# Fitting a nanobody to a bacterial lipoprotein-sorting protein

How do you cover a greasy patch without offending the charges around it? That is the problem posed by our target, a bacterial outer membrane lipoprotein-sorting protein. Its L115 and L117, on a strand, and M136, on a loop, offer hydrophobic surface, while R67, R69, D93, K122 and K124 need water or a polar partner.

Here is the target: MYPFKMKLNPLLLTVIATSMILFDWSPKTALALTGREIMDRVNERETGDRSTSEMEMILIDKKGRKRVRNIQSFGMEKGDDSLSLMFFLSPADVKNTGFLTFDYDASGKDDDQWLYLPALRKTKRIASGDKSGSFMGSDFNYSDMTSPDLDEYEYTLMKETEVRGKPVWQIKAVPKSKAEIEESGYTQSVLFVRQDNYVVVRGVRWVHKKKRLKYMDVKKLEQIEGVWVATEMQMTTKSGKKNPPPHGDPHEKYPIQPGFRE

And here is our starting nanobody: QLQLVESGGGLVQAGGSMRLSCAASGSIRGSIMGWHRQAPGKQRELVAAIVNSVAFYDDSVKGRFTISRDNTKNTVYLQMNSLKVEDTAVYYCARINGGSLDDPYYWGQGTQVTVSS

Modelled complex:
Amino acid sequence: MYPFKMKLNPLLLTVIATSMILFDWSPKTALALTGREIMDRVNERETGDRSTSEMEMILIDKKGRKRVRNIQSFGMEKGDDSLSLMFFLSPADVKNTGFLTFDYDASGKDDDQWLYLPALRKTKRIASGDKSGSFMGSDFNYSDMTSPDLDEYEYTLMKETEVRGKPVWQIKAVPKSKAEIEESGYTQSVLFVRQDNYVVVRGVRWVHKKKRLKYMDVKKLEQIEGVWVATEMQMTTKSGKKNPPPHGDPHEKYPIQPGFRE
Amino acid sequence: QLQLVESGGGLVQAGGSMRLSCAASGSIRGSIMGWHRQAPGKQRELVAAIVNSVAFYDDSVKGRFTISRDNTKNTVYLQMNSLKVEDTAVYYCARINGGSLDDPYYWGQGTQVTVSS
Repeated sequence: MYPFKMKLNPLLLTVIATSMILFDWSPKTALALTGREIMDRVNERETGDRSTSEMEMILIDKKGRKRVRNIQSFGMEKGDDSLSLMFFLSPADVKNTGFLTFDYDASGKDDDQWLYLPALRKTKRIASGDKSGSFMGSDFNYSDMTSPDLDEYEYTLMKETEVRGKPVWQIKAVPKSKAEIEESGYTQSVLFVRQDNYVVVRGVRWVHKKKRLKYMDVKKLEQIEGVWVATEMQMTTKSGKKNPPPHGDPHEKYPIQPGFRE
Repeated sequence: QLQLVESGGGLVQAGGSMRLSCAASGSIRGSIMGWHRQAPGKQRELVAAIVNSVAFYDDSVKGRFTISRDNTKNTVYLQMNSLKVEDTAVYYCARINGGSLDDPYYWGQGTQVTVSS
């Protein structure tokens, strides 16, 4: 299991925030939100117009040994779509590998992701059948790197609870089609959404065709220039009731410690 | 410290197929793995690479060769179909240094592939 840690450098972050102040007049509990309505607000959340960040990606094996990758990341919003470009800066075995993401908002439009391999000077689009594969050997897959198309899922509000003392909605997400299951790599998910800022701070995902669960946890959440940013995230894969097939992840017994640094 | 051992080479008729295997002594998870070849009198060239599940090919082998990996067995494969005499070379498995085509971190000893007409 290789956690994905992102460092966000506030000094290099130039965020041109288009502030849309939604004044929520909701009387307490008088407006019962559906799971879908909550996820609509998650998707509409202000995330900033442009960013530049330095990230650490830390892979942690089951013995606790760490492999650190440094990444330069650039992000921008283009209308309702998001664009992201990552370059691996170190270590030498991944240096200059590029990863480009076009995260389209339009329903029914597949996101584009591209991987650049400098050793062959070739760029390859990540096909839908490859999006459930591991992103650079981490516990994140390619589909985890883009926002889901909300129309491809059924969202059910399960209950309200707390994460680290903060109120959250617990929402079940179930893909509507086999195609979405194959692309995402998950048969269902449970999301924990902060009620005060609509950030998904925890998630549990059932891995398709494997006896495994993935646990996502936002370890640190900071407000930077008016935008809520996860400055440390962790993804952990754990075995189910039976041993996974030989192609399973050997790191399932150890916690992942992702993070964002300046 | 990573050791790579290739197997599966040999003599094959043009138009035939062959599968090479590369066993690693340790985890290859997260590494970029590749197959290089060196024909007589020529420099070693990278012909296929794999970044987890995403495969890249040199134009000379695209459509004929398939690279794959099994991280649970720490093994990389090269399926070679529609072989040509020009594919005759020693084939080397390597862990690739992303910044250099000619200087991977680790090499195997190589396996000879000979394609006869």

Residues are numbered sequentially along each chain, not by an antibody scheme. Every structure and binding effect here is computed rather than observed.

At the outset, the binder's CDR1 backbone hydrogen-bonds to target R67 and R69, CDR2 covers the hydrophobic patch, and CDR3 meets target A92 and D93. Each step makes substitutions in the best design so far, which we call the reference.

## 1. Position 101

We begin with L to W at position 101 in CDR3, where the leucine rests against target A119. The model says this weakens the interface, so the start remains our reference. The variant has no reliable bound structure, and we can only suspect that the indole is too bulky here.

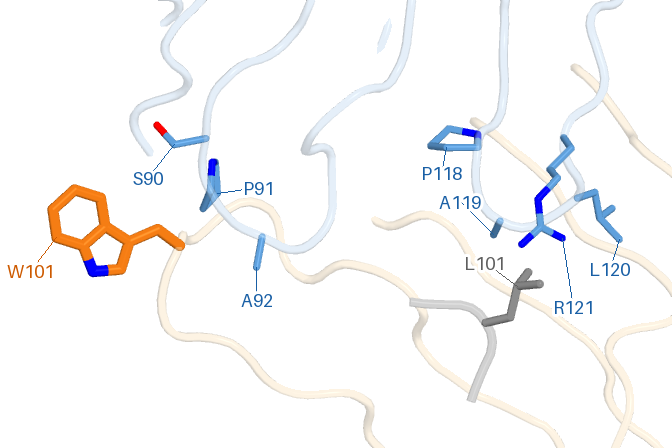
L to W at position 101, with the old side chain gray, the new one orange, and target residues including A92, A119 and L120 blue. Throughout, dashed lines are the polar contacts of just the one model drawn; the discussion ignores those that don't recur across predictions.

## 2. Positions 49, 52, 95 and 101

Next come A to M at position 49, N to F at 52, R to S at 95 and L to M at 101. In CDR2, A49 grazes target L117 and L120, while N52 lies against target M136 and hydrogen-bonds to the G137 backbone. In CDR3, R95 pairs with target D93 but sits near positively charged R67, and L101 touches target A119.

Set against the reference, this variant is predicted to be a far weaker binder, and we drop it. No convincing complex emerges. Losing the polar interactions may matter, but we cannot blame any single substitution.

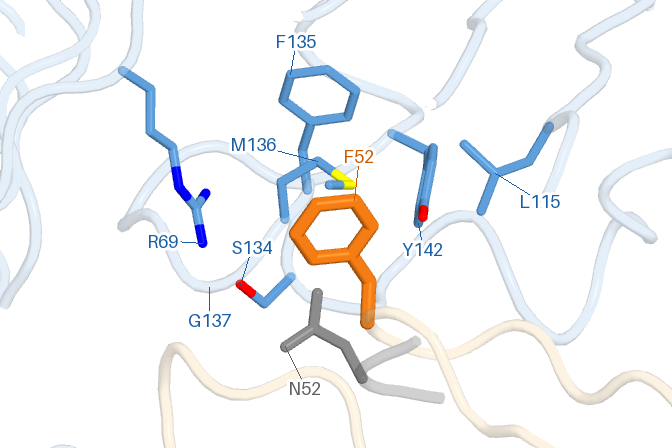
N to F at position 52, with target M136, G137 and Y142.

## 3. Positions 32, 52, 55 and 105

Now take I to N at position 32, N to D at 52, A to K at 55 and Y to F at 105. I32, in CDR1, leans on target L117, and N52 meets target M136 and G137. The backbone of A55, in CDR2, bonds to target K124, while Y105, in CDR3, has no lasting partner.

The result is modelled as a far tighter binder and becomes the reference, with all four substitutions. Binder N32 pairs backbones with target D93, nestles against D93 and V94, and hydrogen-bonds to T97. Its neighbor S31 also gains a bond to target D93. Binder D52 hydrogen-bonds to target Y142 and the backbone of M136 and G137. A carboxylate is a good acceptor for hydroxyl and backbone NH groups, so these polar networks plausibly explain the gain, though no substitution is isolated.

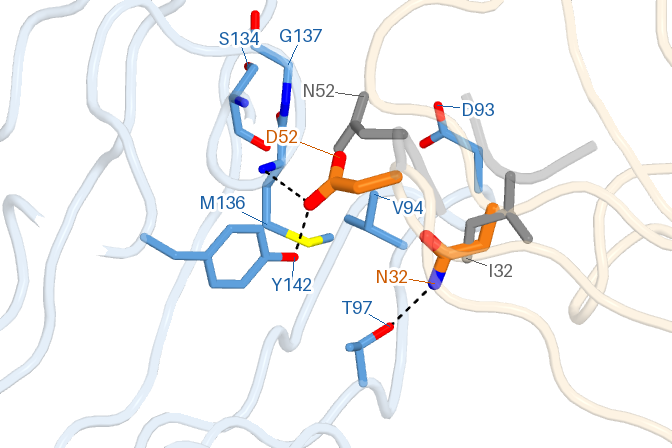
N to D at position 52 and I to N at 32, with target D93, T97, M136 and Y142.

## 4. Positions 32, 49, 52 and 58

We try N to M at position 32, A to W at 49, D to I at 52 and D to I at 58. Binder N32 and D52 make the bonds just described. A49 skims target L117 and L120, and D58 skims L120.

Predicted engagement falls sharply, and the reference stands. The model cannot place this variant with confidence. Methionine and isoleucine probably fail to replace the hydrogen bonds, and tryptophan may add crowding.

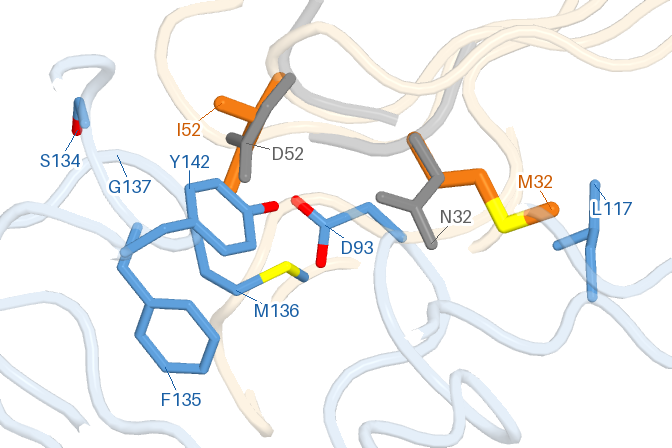
D to I at position 52 and N to M at 32, with target D93, M136 and Y142.

## 5. Positions 32, 56, 97 and 105

Consider N to I at position 32, F to L at 56, N to D at 97 and F to D at 105. Binder N32 holds the target's D93 loop, and F56, in CDR2, spans target L115, L117 and K122 through K124. Binder N97 bonds to the backbone of target K95, while F105 makes no persistent contact.

The model says the interface is much weaker, so we keep none of these. It finds no dependable arrangement, but lost hydrogen bonding at 32 and reduced coverage at 56 are reasonable suspects.

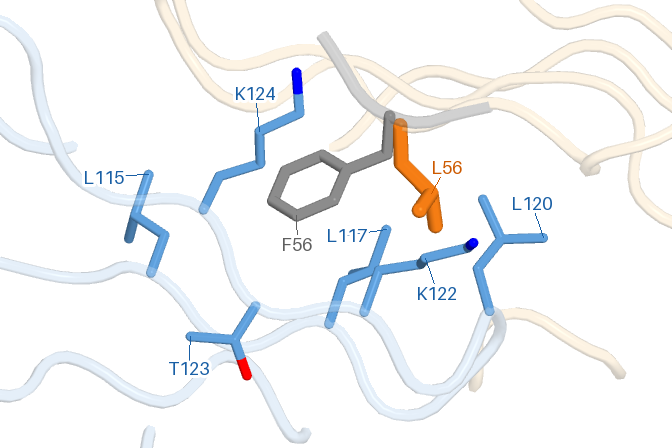
F to L at position 56, with target L115, L117, K122 and K124.

## 6. Position 55

Here we make K to A at position 55, where the binder's backbone bonds to target K124. This variant is predicted to be a stronger binder, and it becomes the reference.

The backbone bond persists, so the contacts do not explain the gain. Perhaps it helps to remove a positive charge near a lysine-bearing strand. Notice that a successful group of substitutions, as in step 3, can carry an unhelpful passenger.

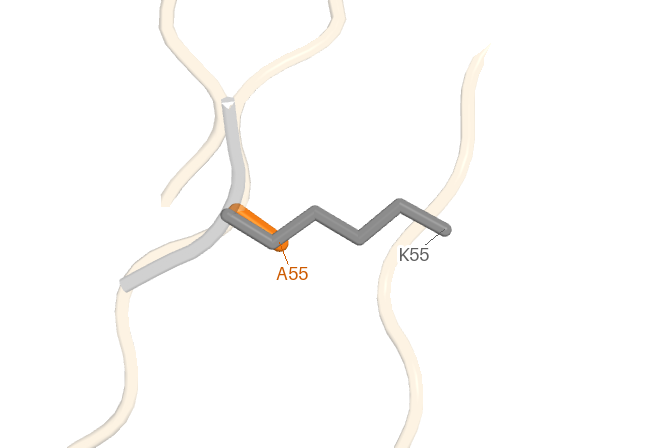
K to A at position 55 of the binder.

## 7. Positions 27, 31, 52 and 57

This step combines S to H at position 27, S to P at 31, D to I at 52 and Y to F at 57. Binder S31 hydrogen-bonds to target R67 and D93, and D52 to target M136, G137 and Y142. S27 only brushes target R67, as Y57 does target L120 and K122.

We get a far looser binder in the prediction, and leave it behind. No trustworthy structure results. Neither proline nor isoleucine can make side-chain hydrogen bonds, which likely contributes.

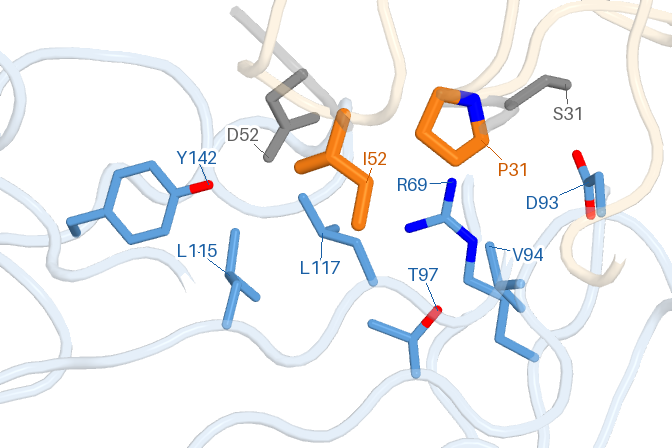
D to I at position 52 and S to P at 31, with target R69, D93 and Y142.

## 8. Position 96

What about I to G at position 96? This CDR3 isoleucine lightly touches target A92, D93, L117 and A119. Computed engagement improves, and we carry the glycine forward.

Binder G96 merely grazes target A92 and D93, while Y106 now settles against A92. Binder N32 loses some contact with target D93 but keeps the backbone pairing. Glycine's flexibility may let CDR3 sit more comfortably.

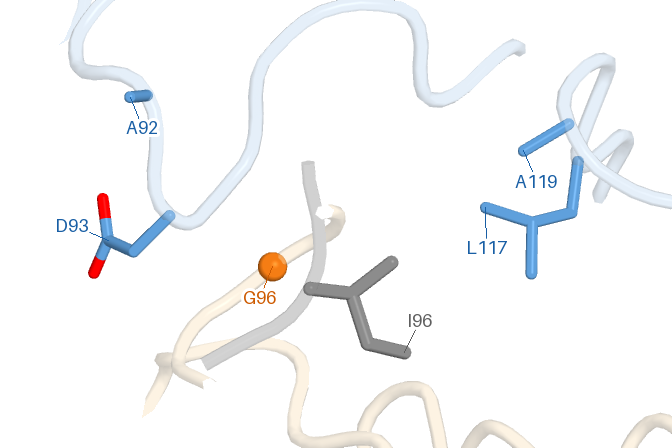
I to G at position 96, with target A92, D93, L117 and A119.

## 9. Positions 29, 32, 51 and 96

We now make R to S at position 29, N to I at 32, V to I at 51 and G to I at 96. Binder R29 bonds through its backbone to target R67 and rests on G137, and N32 engages target D93, V94 and T97. V51 covers target L115 and M136, while G96 hardly makes contact.

The model says the interface weakens greatly, so the reference holds. Binder I51 additionally reaches target L117, and R95 regains its salt bridge to target D93. But S29 and I32 scarcely touch the target, and S31 loses its hydrogen bonds. Apparently the gains cannot pay for a loosened CDR1.

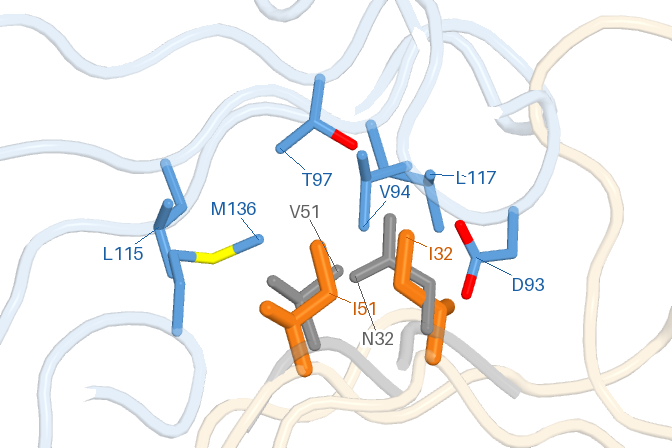
V to I at position 51 and N to I at 32, with target D93, T97, L115 and M136.

## 10. Positions 32, 51, 58 and 106

Next are N to D at position 32, V to A at 51, D to E at 58 and Y to F at 106. Binder N32 and V51 have the contacts we just saw, D58 brushes target L120, and Y106 lies on target A92 and D93.

Against the reference, this is expected to be a weaker binder, and we set it aside. Binder D32 keeps its hydrogen bonds but leaves target V94, and A51 hardly reaches target L115. F106 loses target D93 and S31 its bond to target R67, although E58 now rests on target L120. Thinner packing and a negative charge beside target D93 could both cost something.

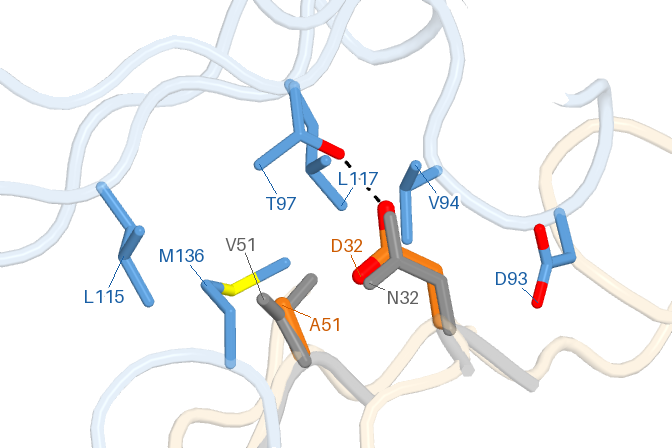
N to D at position 32 and V to A at 51, with target D93, V94, L115 and M136.

## 11. Positions 29, 30, 95 and 106

Take R to Y at position 29, G to K at 30, R to F at 95 and Y to M at 106. The backbones of binder R29 and G30 bond to target R67 and R69, respectively. Y106 lies on target A92 and D93, which binder R95 only skims.

The calculation gives a far looser binder, which we discard. Its placement is uncertain, but a lysine near the target's arginines may bring both crowding and repulsion.

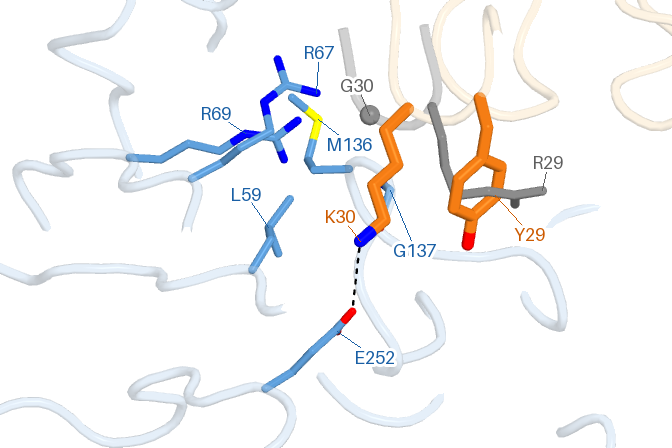
G to K at position 30 and R to Y at 29, with target R67, R69 and G137.

## 12. Position 29

Now we try R to N at position 29 alone, where the arginine contacts target R67 and G137. Predicted engagement is comparable, and the reference stays.

Binder N29 gives up the packing on target G137 but retains the backbone bond to R67. That suggests the main chain does most of the work here.

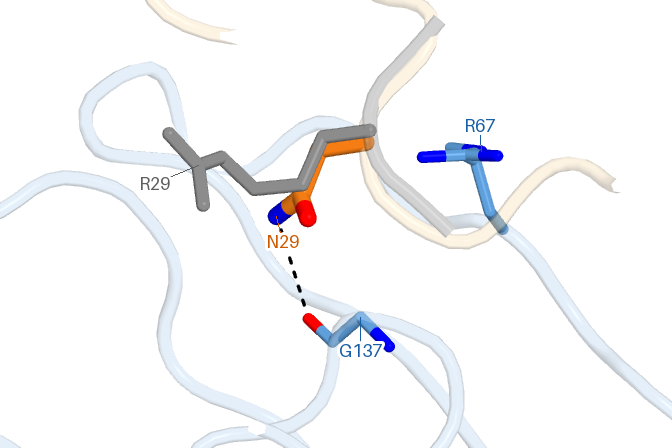
R to N at position 29, with target R67 and G137.

## 13. Positions 29, 32, 56 and 97

We combine R to S at position 29, N to I at 32, F to L at 56 and N to D at 97. Binder R29 bonds to target R67, and N32 to target D93 and T97. F56 spans the target's leucines and lysines, and N97 grazes target A92 and A119.

The model says this weakens the interface severely, so nothing is kept. Binder L56 retains only target K122 and K124, and I32 packs against target T97 without hydrogen-bonding to it. S29 and S31 lack the bonds to target R67. A new bond from binder D97 to target N96 seems too little compensation.

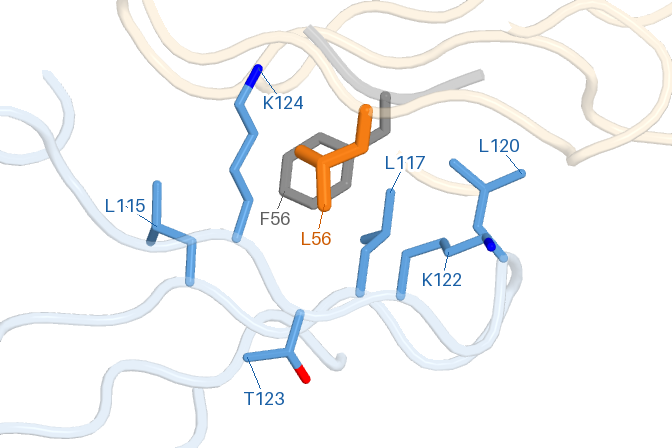
F to L at position 56, with target L115, L117 and K122 through K124.

## 14. Positions 30, 56, 95 and 96

Consider G to Q at position 30, F to W at 56, R to V at 95 and G to H at 96. Binder G30 bonds to target R69, F56 covers the target's L115 patch, and R95 and G96 brush target A92 and D93.

Modelled engagement is greatly reduced, and the reference is unchanged. With no credible complex to inspect, we can only guess that enlarging the glycines and the ring spoils the fit.

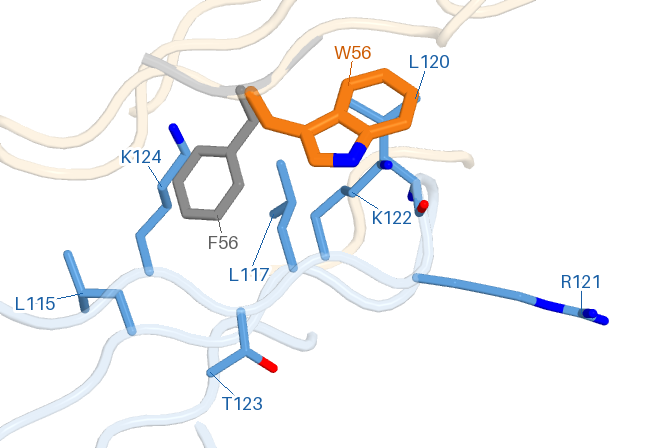
F to W at position 56, with target L115, L117, K122 and K124.

## What this target wants

The best design overall comes from step 8: QLQLVESGGGLVQAGGSMRLSCAASGSIRGSNMGWHRQAPGKQRELVAAIVDSVAFYDDSVKGRFTISRDNTKNTVYLQMNSLKVEDTAVYYCARGNGGSLDDPFYWGQGTQVTVSS

It carries N32, D52, G96 and F105. Its interface is confidently modelled, and it is predicted to bind far better than the start.

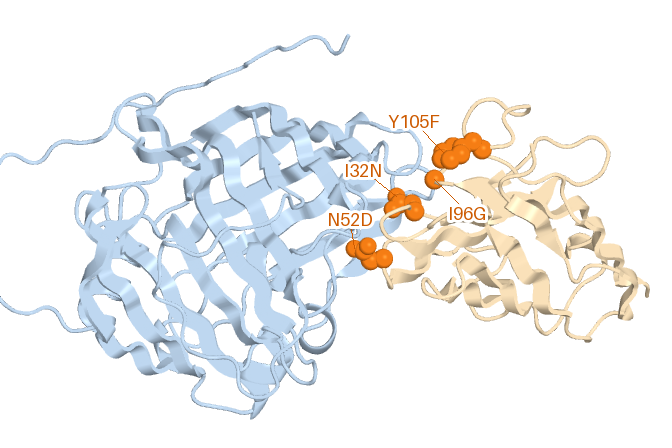
The final complex, with the target pale blue, the binder pale orange, and side chains that differ from the start as orange spheres.

The predictions favor a hydrophobic center with well-matched polar edges. In the center, binder V51, V54 and F56 cover target L115 and its neighbors, with phenylalanine reaching across more of the patch than leucine. At the edges, they favor small, neutral hydrogen bonders, S31 and N32, beside target D93, and an acceptor, D52, for the target's M136 backbone and Y142. The binder's backbone at 29 and 30 meets the target's arginines, and Y106 covers target A92 and D93. From the framework, L46 touches target L120 and D59 pairs with target K122, though neither is varied.

Single substitutions favor alanine over lysine at 55, glycine over isoleucine at 96, and leucine over tryptophan at 101. More tentatively, because the substitutions come in groups, the predictions argue against hydrophobic residues at 32 or 52, resizing V51 or F56, and adding bulk at G30.